Reading side-chain replacements in an antibody Fv designed against PqqD

The target is coenzyme PQQ synthesis protein D (PqqD) from Streptosporangiaceae: MSYVRHPQVLWDDVDGQLVLCHTETAQYYELNPMGEKLWRACDGIDLEAMTRLLAETHPEVDLASLAGDVRSYVATLLEENLLCLREG

The starting binder's heavy and light chains, each numbered sequentially: VH: QVQLQESGPGLVKPSETLSLTCTVSGSTSSSSKFHWVRQPPGKGLEGLGVIYSSGNAYYNSALMSRVTISKDNSKSQVSLKMSSLTAADTAVYYCARNDGPPYFDVWGQGTTVTVSS VL: DIQMTQSPSSLSASLGDRVTISCSASQGIDFALNWYQQKPDGTVKLLIYYLDDLESGVPSRFSGSGSGTDYTLTISSLQPEDIATYYCQQIVTKVKTFGGGTKLEIK

Computed backbone of the complex, before any changes:
């Protein structure tokens, strides 16, 4: 599976924190630094690619632990309709 | 602390419409989502649908022609309506919540519905 | 909808046994699978979130594994309190789909 940003979600930096607005629901979301990095990369990448991206800047973190964190964070973004799945 | 309590009729006739209410006590958030799940006697859990804090509802495709989920924020209630009942709809009906992460962290006690003439 | 097929439907094992329960999805779910325990009184609790993340208070004898369409719940050493029915749940779609359940009994 690959993941893309929901086309109806706008985002901007507010006081050093990435803020998302889902324009269909008018709901706002704040992302932590890991979430911001993943959000900017979600242009058709999979969970393995996301894990490798974060590992490049976190060599001290166990790769299996990082993969678990990525899975959990992406699952929450999907549940909030901030990300979409792309099958093809 | 969030608690969920289902209520509704215990016995309903075939062809009628089931109306169930889930009363939500405690604080909720914009990430709170409420699900209806049923369990026929001696069988497994079946998800019926979910309602998001926005009011958008999504349904099990096998049942979507007969099921409506709605909410009334002023009463802290989530409702299930299911039309055209048959004996196959006899089950324990649960409401459940996820709040952000997609797992059900709070379940109601369930309410038993028997569809019989 | 994504169908979840769970096997076996019932299982009898002795205390201390290693128990495995299988769950198969009709399409790939990318590790997006939870495990729940339903006690005989009907109470349902989360055991494992998203493949292998144990819920707080769940004993370490429970573990999850798998990939693609095929997933497994393992109990490394069966205890008396593990008498329950176990359900897998896919979490890819908005309406979550459960497996048919595995009723676990102790011999």
């Amino acid at each position: 599976m690959s993941y893309v940003r929901h086309p109806q979600v706008l985002w901007d930096d507010v006081d050093g924190q990435l803020v998302l607005c889902h324009t269909e629901t008018a709901q706002y979301y704040e992302l932590n630094p890991m979430g911001e990095k993943l959000w900017r990369a979600c242009d058709g990448i999979d969970l393995e690619a996301m894990t490798r991206l974060l590992a490049e800047t976190h060599p001290e973190v166990d790769l299996a632990s990082l993969a678990g964190d990525v899975r959990s964070y992406v699952a929450t973004l999907l549940e909030e309709n901030l990300l979409c799945l792309r099958e093809g | 602390q969030v608690q969920l309590q289902e209520s509704g009729p215990g016995l309903v006739k075939p062809s009628e419409t089931l109306s169930l209410t889930c009363t939500v006590s405690g604080s909720t958030s914009s990430s709170s989502k409420f699900h209806w799940v049923r369990q026929p006697p001696g069988k497994g859990l079946e998800g019926l649908g979910v309602i998001y804090s926005s009011g958008n509802a999504y349904y099990n495709s096998a049942l979507m022609s007969r099921v409506t989920i709605s909410k009334d924020n002023s009463k802290s209630q989530v409702s299930l309506k299911m039309s055209s009942l048959t004996a196959a709809d006899t089950a324990v009906y649960y409401c459940a919540r996820n709040d952000g992460p997609p797992y059900f962290d709070v379940w109601g006690q369930g309410t038993t519905v028997t569809v019989s003439s | 909808d994504i169908q979840m097929t769970q096997s076996p439907s019932s299982l009898s094992a002795s205390l201390g046994d290693r128990v495995t329960i299988s769950c198969s999805a009709s399409q790939g779910i990318d590790f997006a699978l939870n495990w729940y325990q339903q006690k005989p009184d009907g109470t349902v609790k989360l055991l494992i979130y998203y493949l292998d993340d144990l819920e707080s208070g769940v004993p370490s004898r429970f573990s999850g594994s798998g990939s693609g369409t095929d997933y497994t719940l393992t109990i490394s050493s069966l205890q008396p309190e593990d008498i329950a029915t176990y359900y897998c749940q896919q979490i890819v779609t908005k309406v979550k789909t459960f497996g048919g359940g595995t009723k676990l009994e102790i011999k």

Every structure and binding outcome here comes from computation, not measurement.

Up, down, or flat: how does heavy p.Asn98Arg, in CDR-H3, affect predicted binding?

Result: Down. Heavy Asn98 hydrogen-bonds to Glu79 on a target helix. Arginine looks like a natural partner for that acid, yet the mutant cannot be placed reliably on the target. Its longer side chain may be hard to accommodate in this version of the binder. The starting sequence remains the working design.

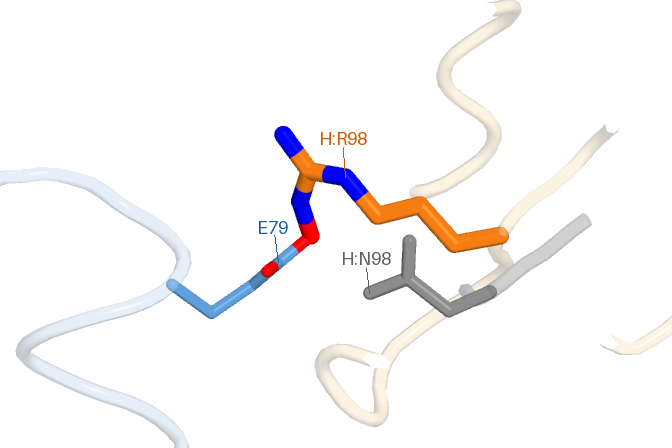
Heavy p.Asn98Arg beside target Glu79, with the old side chain gray, the new one orange and the target blue. Each close-up shows one of several predicted models, with close polar atoms joined by dashes; the description keeps to bonds found in a majority of the models.

Would heavy p.Asn56Thr, in CDR-H2, be a step backward for this binder?

Result: No, a predicted step forward. Neither asparagine nor threonine keeps a steady hold on the target, so contacts do not explain the gain. The branched threonine might influence the loop's shape. It joins the working design.

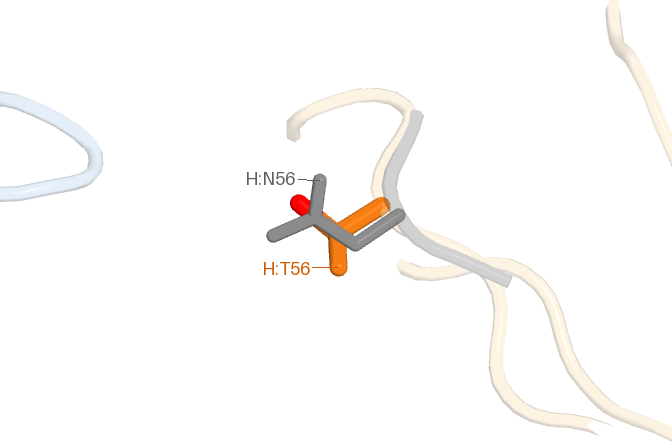
Heavy p.Asn56Thr, with no target residue near enough to draw.

Hypothetically, would light p.Tyr50His, in CDR-L2, make binding worse or better?

Result: Neither, in the prediction. Light Tyr50 rests against target Ser72 and Ala75, and the smaller histidine keeps only Ala75. Meanwhile light Phe31 gains target Leu47, Val74 and Ala75, and light Asp30 loses target Leu47. These gains and losses may cancel. Tyrosine stays.

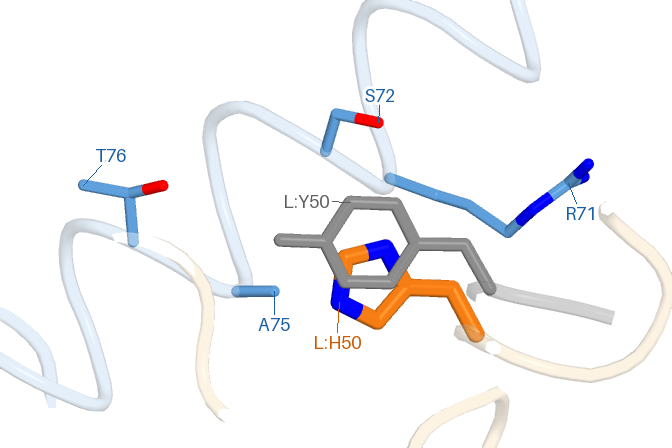
Light p.Tyr50His with target Arg71, Ser72, Ala75 and Thr76.

Can you tell how binding shifts, if at all, with heavy p.Pro102Met in CDR-H3?

Result: Predicted binding shifts far downward. Heavy Pro102 sits against target Ala75 and Glu79, whereas the methionine mutant has no dependable bound arrangement. Proline's compact ring probably both fits the helix surface and restrains the loop, jobs that a long, flexible side chain would do poorly. Proline is retained.

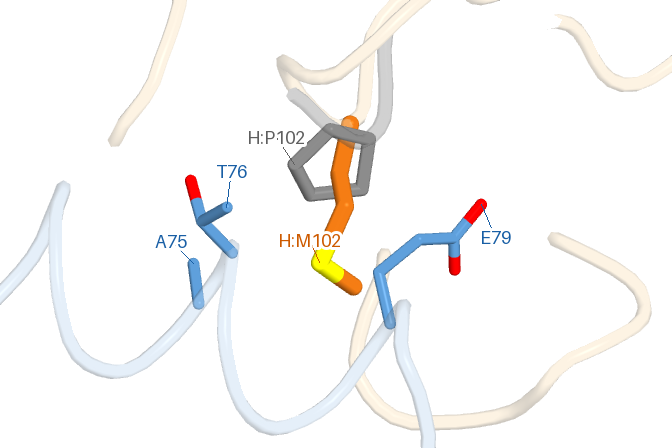
Heavy p.Pro102Met with target Ala75, Thr76 and Glu79.

With light p.Asp53Glu, in CDR-L2, is binding tightened or loosened?

Result: Tightened, by the look of the model. Light Asp53 has no lasting contact, but glutamate forms a salt bridge with target Arg71. Its extra methylene plausibly brings the same charge within reach. The binder also shifts: light Phe31 gains packing against target Leu47, Val74 and Ala75, while light Lys94 loses its hydrogen bond to target Asn81. The replacement is carried forward.

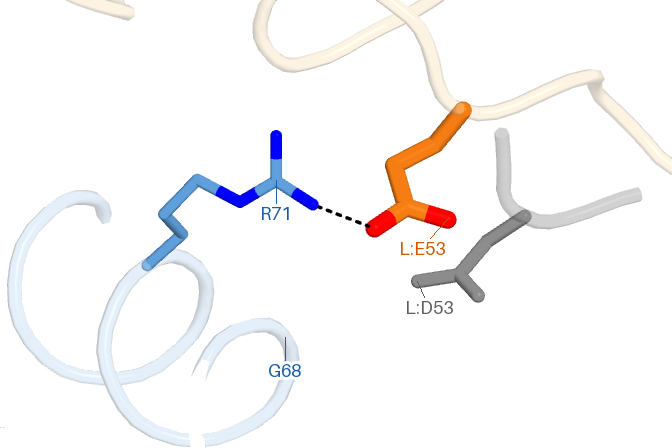
Light p.Asp53Glu with target Gly68 and Arg71.

Up, down, or flat: what does light p.Leu33Val, in CDR-L1, do to predicted binding?

Result: Flat. Neither side chain engages the target steadily, and shortening this hydrophobic residue appears to leave the interface alone. The working design keeps leucine.

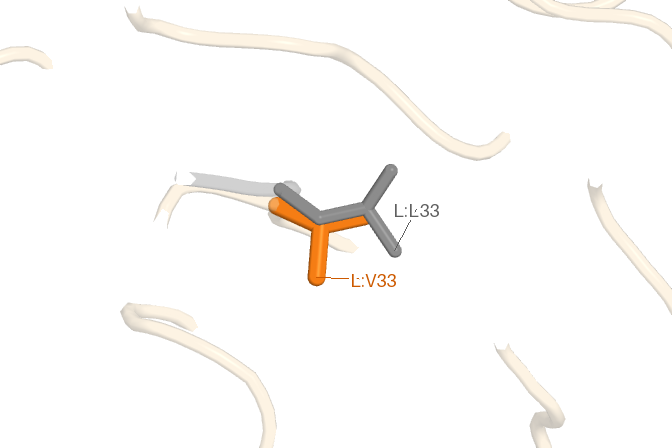
Light p.Leu33Val, with no target residue within drawing distance.

Would heavy p.Thr56Ile together with heavy p.Asn98Leu be a step backward?

Result: Yes, predicted binding worsens greatly. Heavy Thr56 has no regular target partner, while heavy Asn98 hydrogen-bonds to target Glu79. The mutant's placement is uncertain. Leucine cannot supply that bond and might leave the acid beside a greasy surface, but the paired replacements prevent assigning blame. Neither is kept.

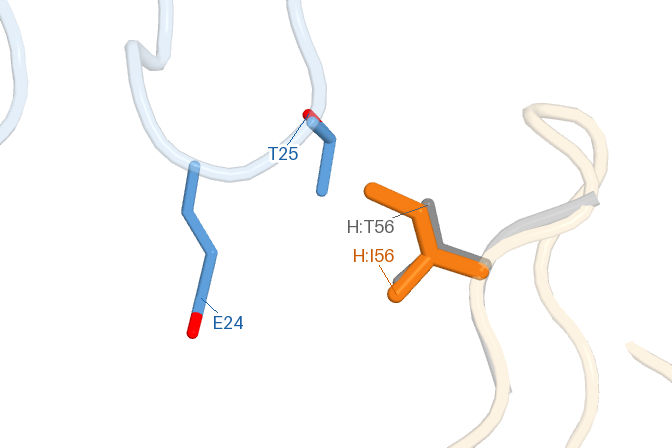
Heavy p.Thr56Ile laid onto the earlier design's pose, near target Glu24 and Thr25.

Would heavy p.Ser54Pro in CDR-H2, plus light p.Leu51Ser in CDR-L2, make binding worse or better?

Result: Neither better nor worse, as modelled. Heavy Ser54 grazes target Thr25 and Gln27, and proline settles against Thr25. Light Leu51 brushes target Arg71, a contact serine does not maintain. Light Lys94 regains its hydrogen bond to target Asn81, but light Phe31 loses target Leu47, Val74 and Ala75. The trade seems even, and the working design stands.

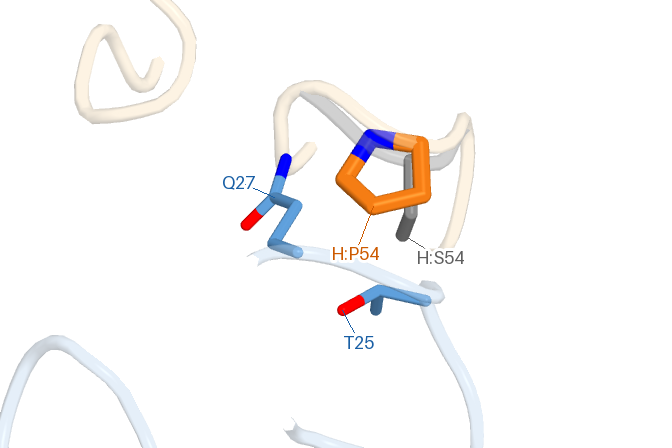
Heavy p.Ser54Pro near target Thr25 and Gln27, with the old binder laid onto the new pose.

How does binding shift, if at all, with light p.Phe31Pro in CDR-L1?

Result: It shifts steeply downward in the prediction. Light Phe31 lies against target Leu47, Arg71, Val74 and Ala75, a largely hydrophobic patch suited to an aromatic ring. With proline, no trustworthy complex emerges. Proline probably cannot cover that patch and may also distort the loop. Phenylalanine stays.

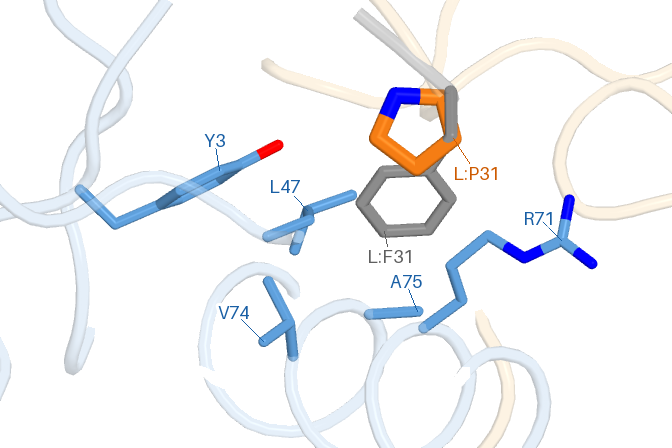
Light p.Phe31Pro laid onto the earlier pose, with target Tyr3, Leu47, Arg71, Val74 and Ala75.

With heavy p.Lys33Arg in CDR-H1 and light p.Tyr50Asp, is binding tightened or loosened?

Result: Much loosened, going by the prediction. Heavy Lys33 forms salt bridges with target Glu79 and Glu80. Light Tyr50 has a backbone hydrogen bond to target Arg71 and leans on Ser72 and Ala75. The mutant cannot be positioned with confidence. Arginine keeps the charge but alters its geometry, and aspartate removes an aromatic surface, so either or both could be responsible. Both are dropped.

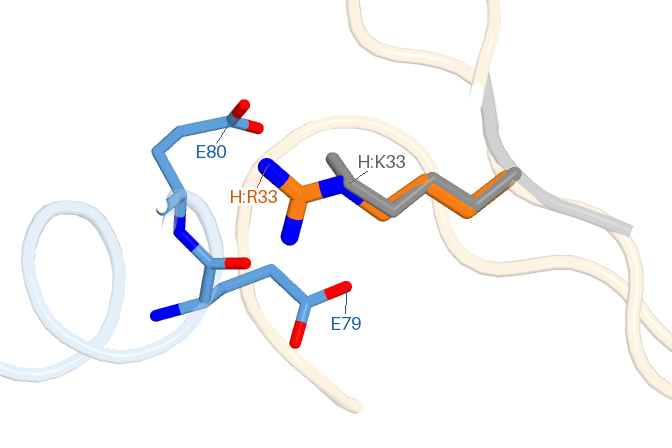
Heavy p.Lys33Arg laid onto the earlier pose, beside target Glu79 and Glu80.

Up, down, or flat: how do heavy p.Ser32Thr, in CDR-H1, and heavy p.Ser54Asp together affect predicted binding?

Result: Up. Heavy position 32 has no stable target contact before or after, and aspartate gives up heavy Ser54's faint touch on target Thr25 and Gln27. Heavy Tyr52 moves its hydrogen bond from the backbone of target Glu79 to target Asn81, which light Lys94 stops resting against. The benefit may be indirect, and neither replacement can be credited alone. Both enter the working design.

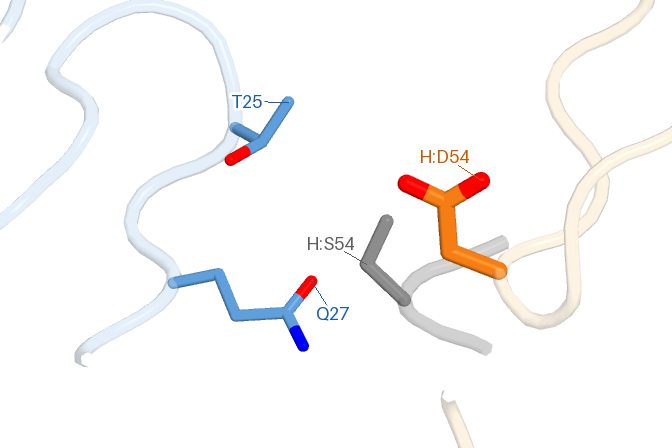
Heavy p.Ser54Asp with target Thr25 and Gln27.

Would heavy p.Asn98Arg be a step backward for the present working design?

Result: No, predicted binding more or less stands still. Asparagine's hydrogen bond to target Glu79 becomes an arginine salt bridge, but heavy Lys33 loses its bridges to target Glu79 and Glu80. Heavy Tyr52 gains a hydrogen bond and packing with target Glu80, and light Tyr50 settles against target Arg71. The positive side chains may compete for the same acid. Compare the first mutant: a replacement's effect depends on the sequence around it. Asparagine stays.

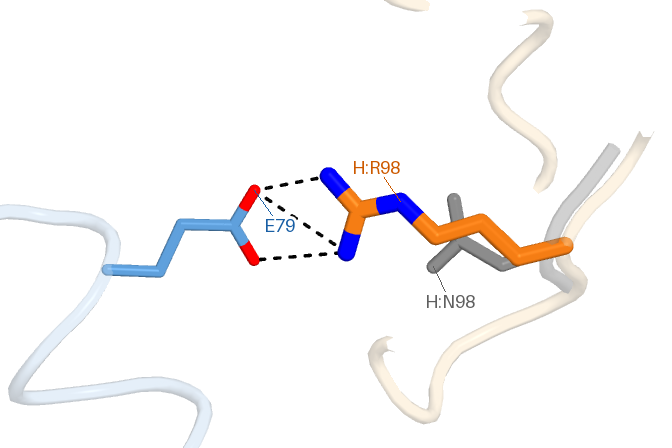
Heavy p.Asn98Arg beside target Glu79, with the old binder laid onto the new pose.

Hypothetically, would heavy p.Ser31Asp in CDR-H1, with light p.Glu55His in CDR-L2, make binding worse or better?

Result: Neither, as computed. Heavy Ser31 only skims target Glu80, and aspartate makes no steady contact. Nor does either residue at light position 55. Heavy Lys33 loses its packing on target Glu79 and its bridge to Glu80, while heavy Tyr52 switches its hydrogen bond from target Asn81 to Glu80. Light Tyr50 adds packing on target Arg71 and a hydrogen bond to Ser72, perhaps compensating. Neither replacement is adopted.

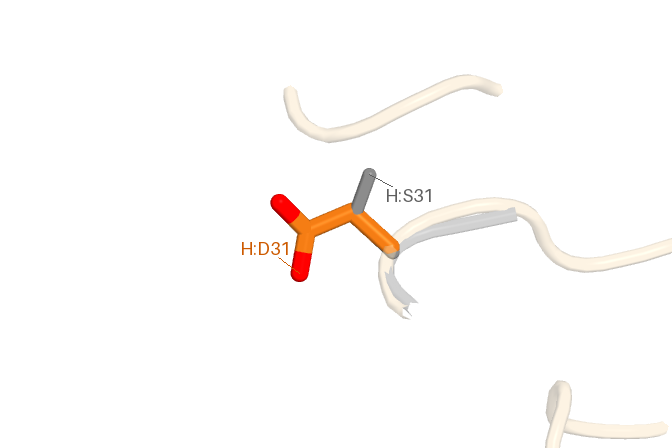
Heavy p.Ser31Asp, with the old binder laid onto the new pose and no target residue close enough to show.

Can you tell how binding shifts, if at all, with light p.Asp30Arg in CDR-L1?

Result: Modelled binding shifts sharply downward. Light Asp30 nestles among target Met1, Tyr3 and Leu85 and hydrogen-bonds to Tyr3. The arginine mutant finds no convincing fit. A short carboxylate is a strong hydrogen-bond acceptor, and a bulky, positive donor is probably a poor substitute here. Aspartate is retained.

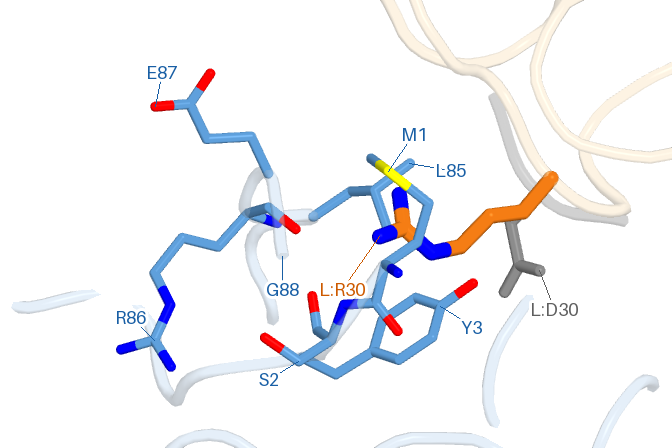
Light p.Asp30Arg laid onto the earlier pose, with target residues including Met1, Tyr3, Leu85 and Arg86.

With light p.Ile29Leu and light p.Asp30Asn, both in CDR-L1, is binding tightened or loosened?

Result: Greatly loosened, by the look of the model. Light Ile29 grazes target Leu85, and leucine holds no steady contact. Light Asn30 merely brushes target Met1, Tyr3 and Leu47, without aspartate's hydrogen bond. Heavy Lys33 loses its bridge to target Glu79, heavy Tyr52 its bond to target Asn81, and light Phe31 its contact with target Val74. New contacts from heavy Ser30 to target Gln27 and light Lys94 to target Asn81 apparently cannot compensate. Losing the carboxylate is a plausible cause, though leucine may contribute. Neither is kept.

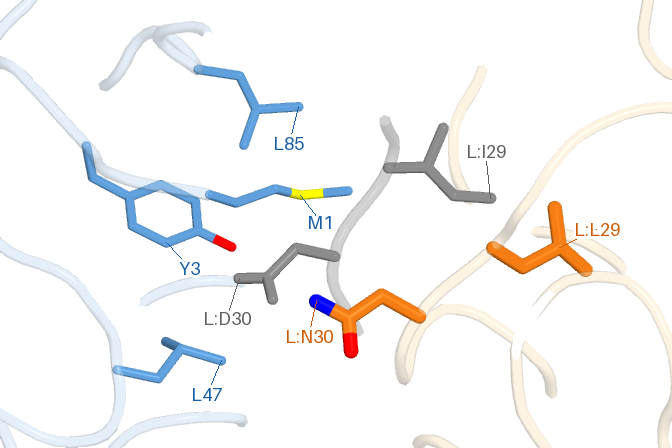
Light p.Asp30Asn and p.Ile29Leu with target Met1, Tyr3, Leu47 and Leu85.

Up, down, or flat: how do light p.Tyr50Pro and light p.Asp52Ile, in CDR-L2, affect predicted binding?

Result: Far down. Light Tyr50 lies on target Ser72 and Ala75 with a backbone hydrogen bond to Arg71, and light Asp52 forms a salt bridge with that arginine. The mutant has no reliable docking position. Proline removes the aromatic ring and constrains the backbone, while isoleucine removes the charge, and their effects cannot be separated. The working design is unchanged.

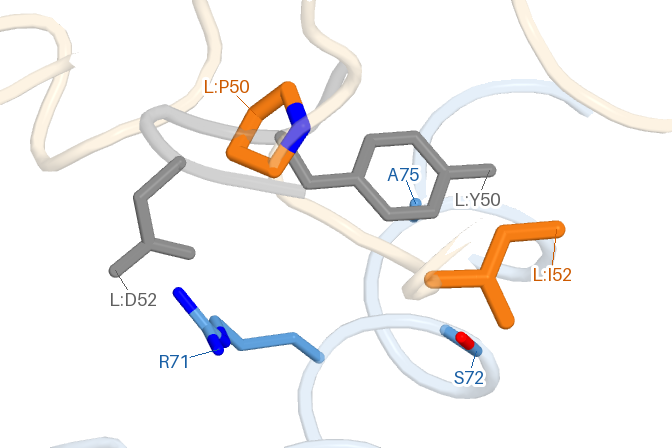
Light p.Tyr50Pro and p.Asp52Ile laid onto the earlier pose, with target Arg71, Ser72 and Ala75.

The best design overall carries heavy p.Ser32Thr, p.Ser54Asp and p.Asn56Thr, plus light p.Asp53Glu. It is predicted to bind far better than the start, with moderate confidence in its modelled interface.

Its sequence is: VH: QVQLQESGPGLVKPSETLSLTCTVSGSTSSSTKFHWVRQPPGKGLEGLGVIYSDGTAYYNSALMSRVTISKDNSKSQVSLKMSSLTAADTAVYYCARNDGPPYFDVWGQGTTVTVSS VL: DIQMTQSPSSLSASLGDRVTISCSASQGIDFALNWYQQKPDGTVKLLIYYLDELESGVPSRFSGSGSGTDYTLTISSLQPEDIATYYCQQIVTKVKTFGGGTKLEIK

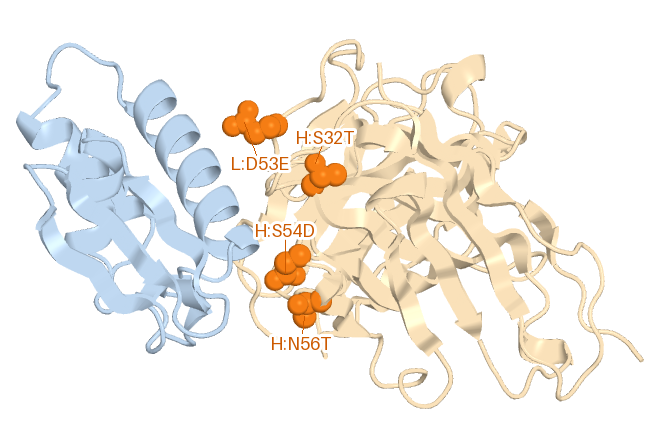
The whole final complex, with the target pale blue, the binder pale orange and side chains that differ from the start as orange spheres.

What does this target want from a binder? The predictions favor matching the charges along its helical face. Target Arg71 pairs with the acids light Asp52 and Glu53, with the longer glutamate preferred at position 53. Target Glu79 takes positive charges from heavy Lys33 and light Lys96 and a hydrogen bond from heavy Asn98. Heavy Lys33 also reaches target Glu80, and heavy Tyr52 bonds to target Asn81.

They also favor close packing: aromatic light Phe31 over target Leu47, Val74 and Ala75, a ring such as tyrosine or histidine at light position 50, and compact heavy Pro102 against target Ala75 and Glu79. On the target's strands, short, acidic light Asp30 serves Tyr3, and hydrophobic light Val92 covers Leu85. Small polar replacements in the heavy loops can help without direct contact.

The predictions argue against proline at light position 31, arginine at light position 30 and methionine at heavy position 102, and arginine at heavy position 98 is at best neutral. With less certainty, because the replacements come in pairs, they also discourage leucine at heavy position 98, arginine at heavy position 33, aspartate or proline at light position 50, and neutralizing light Asp30 or Asp52.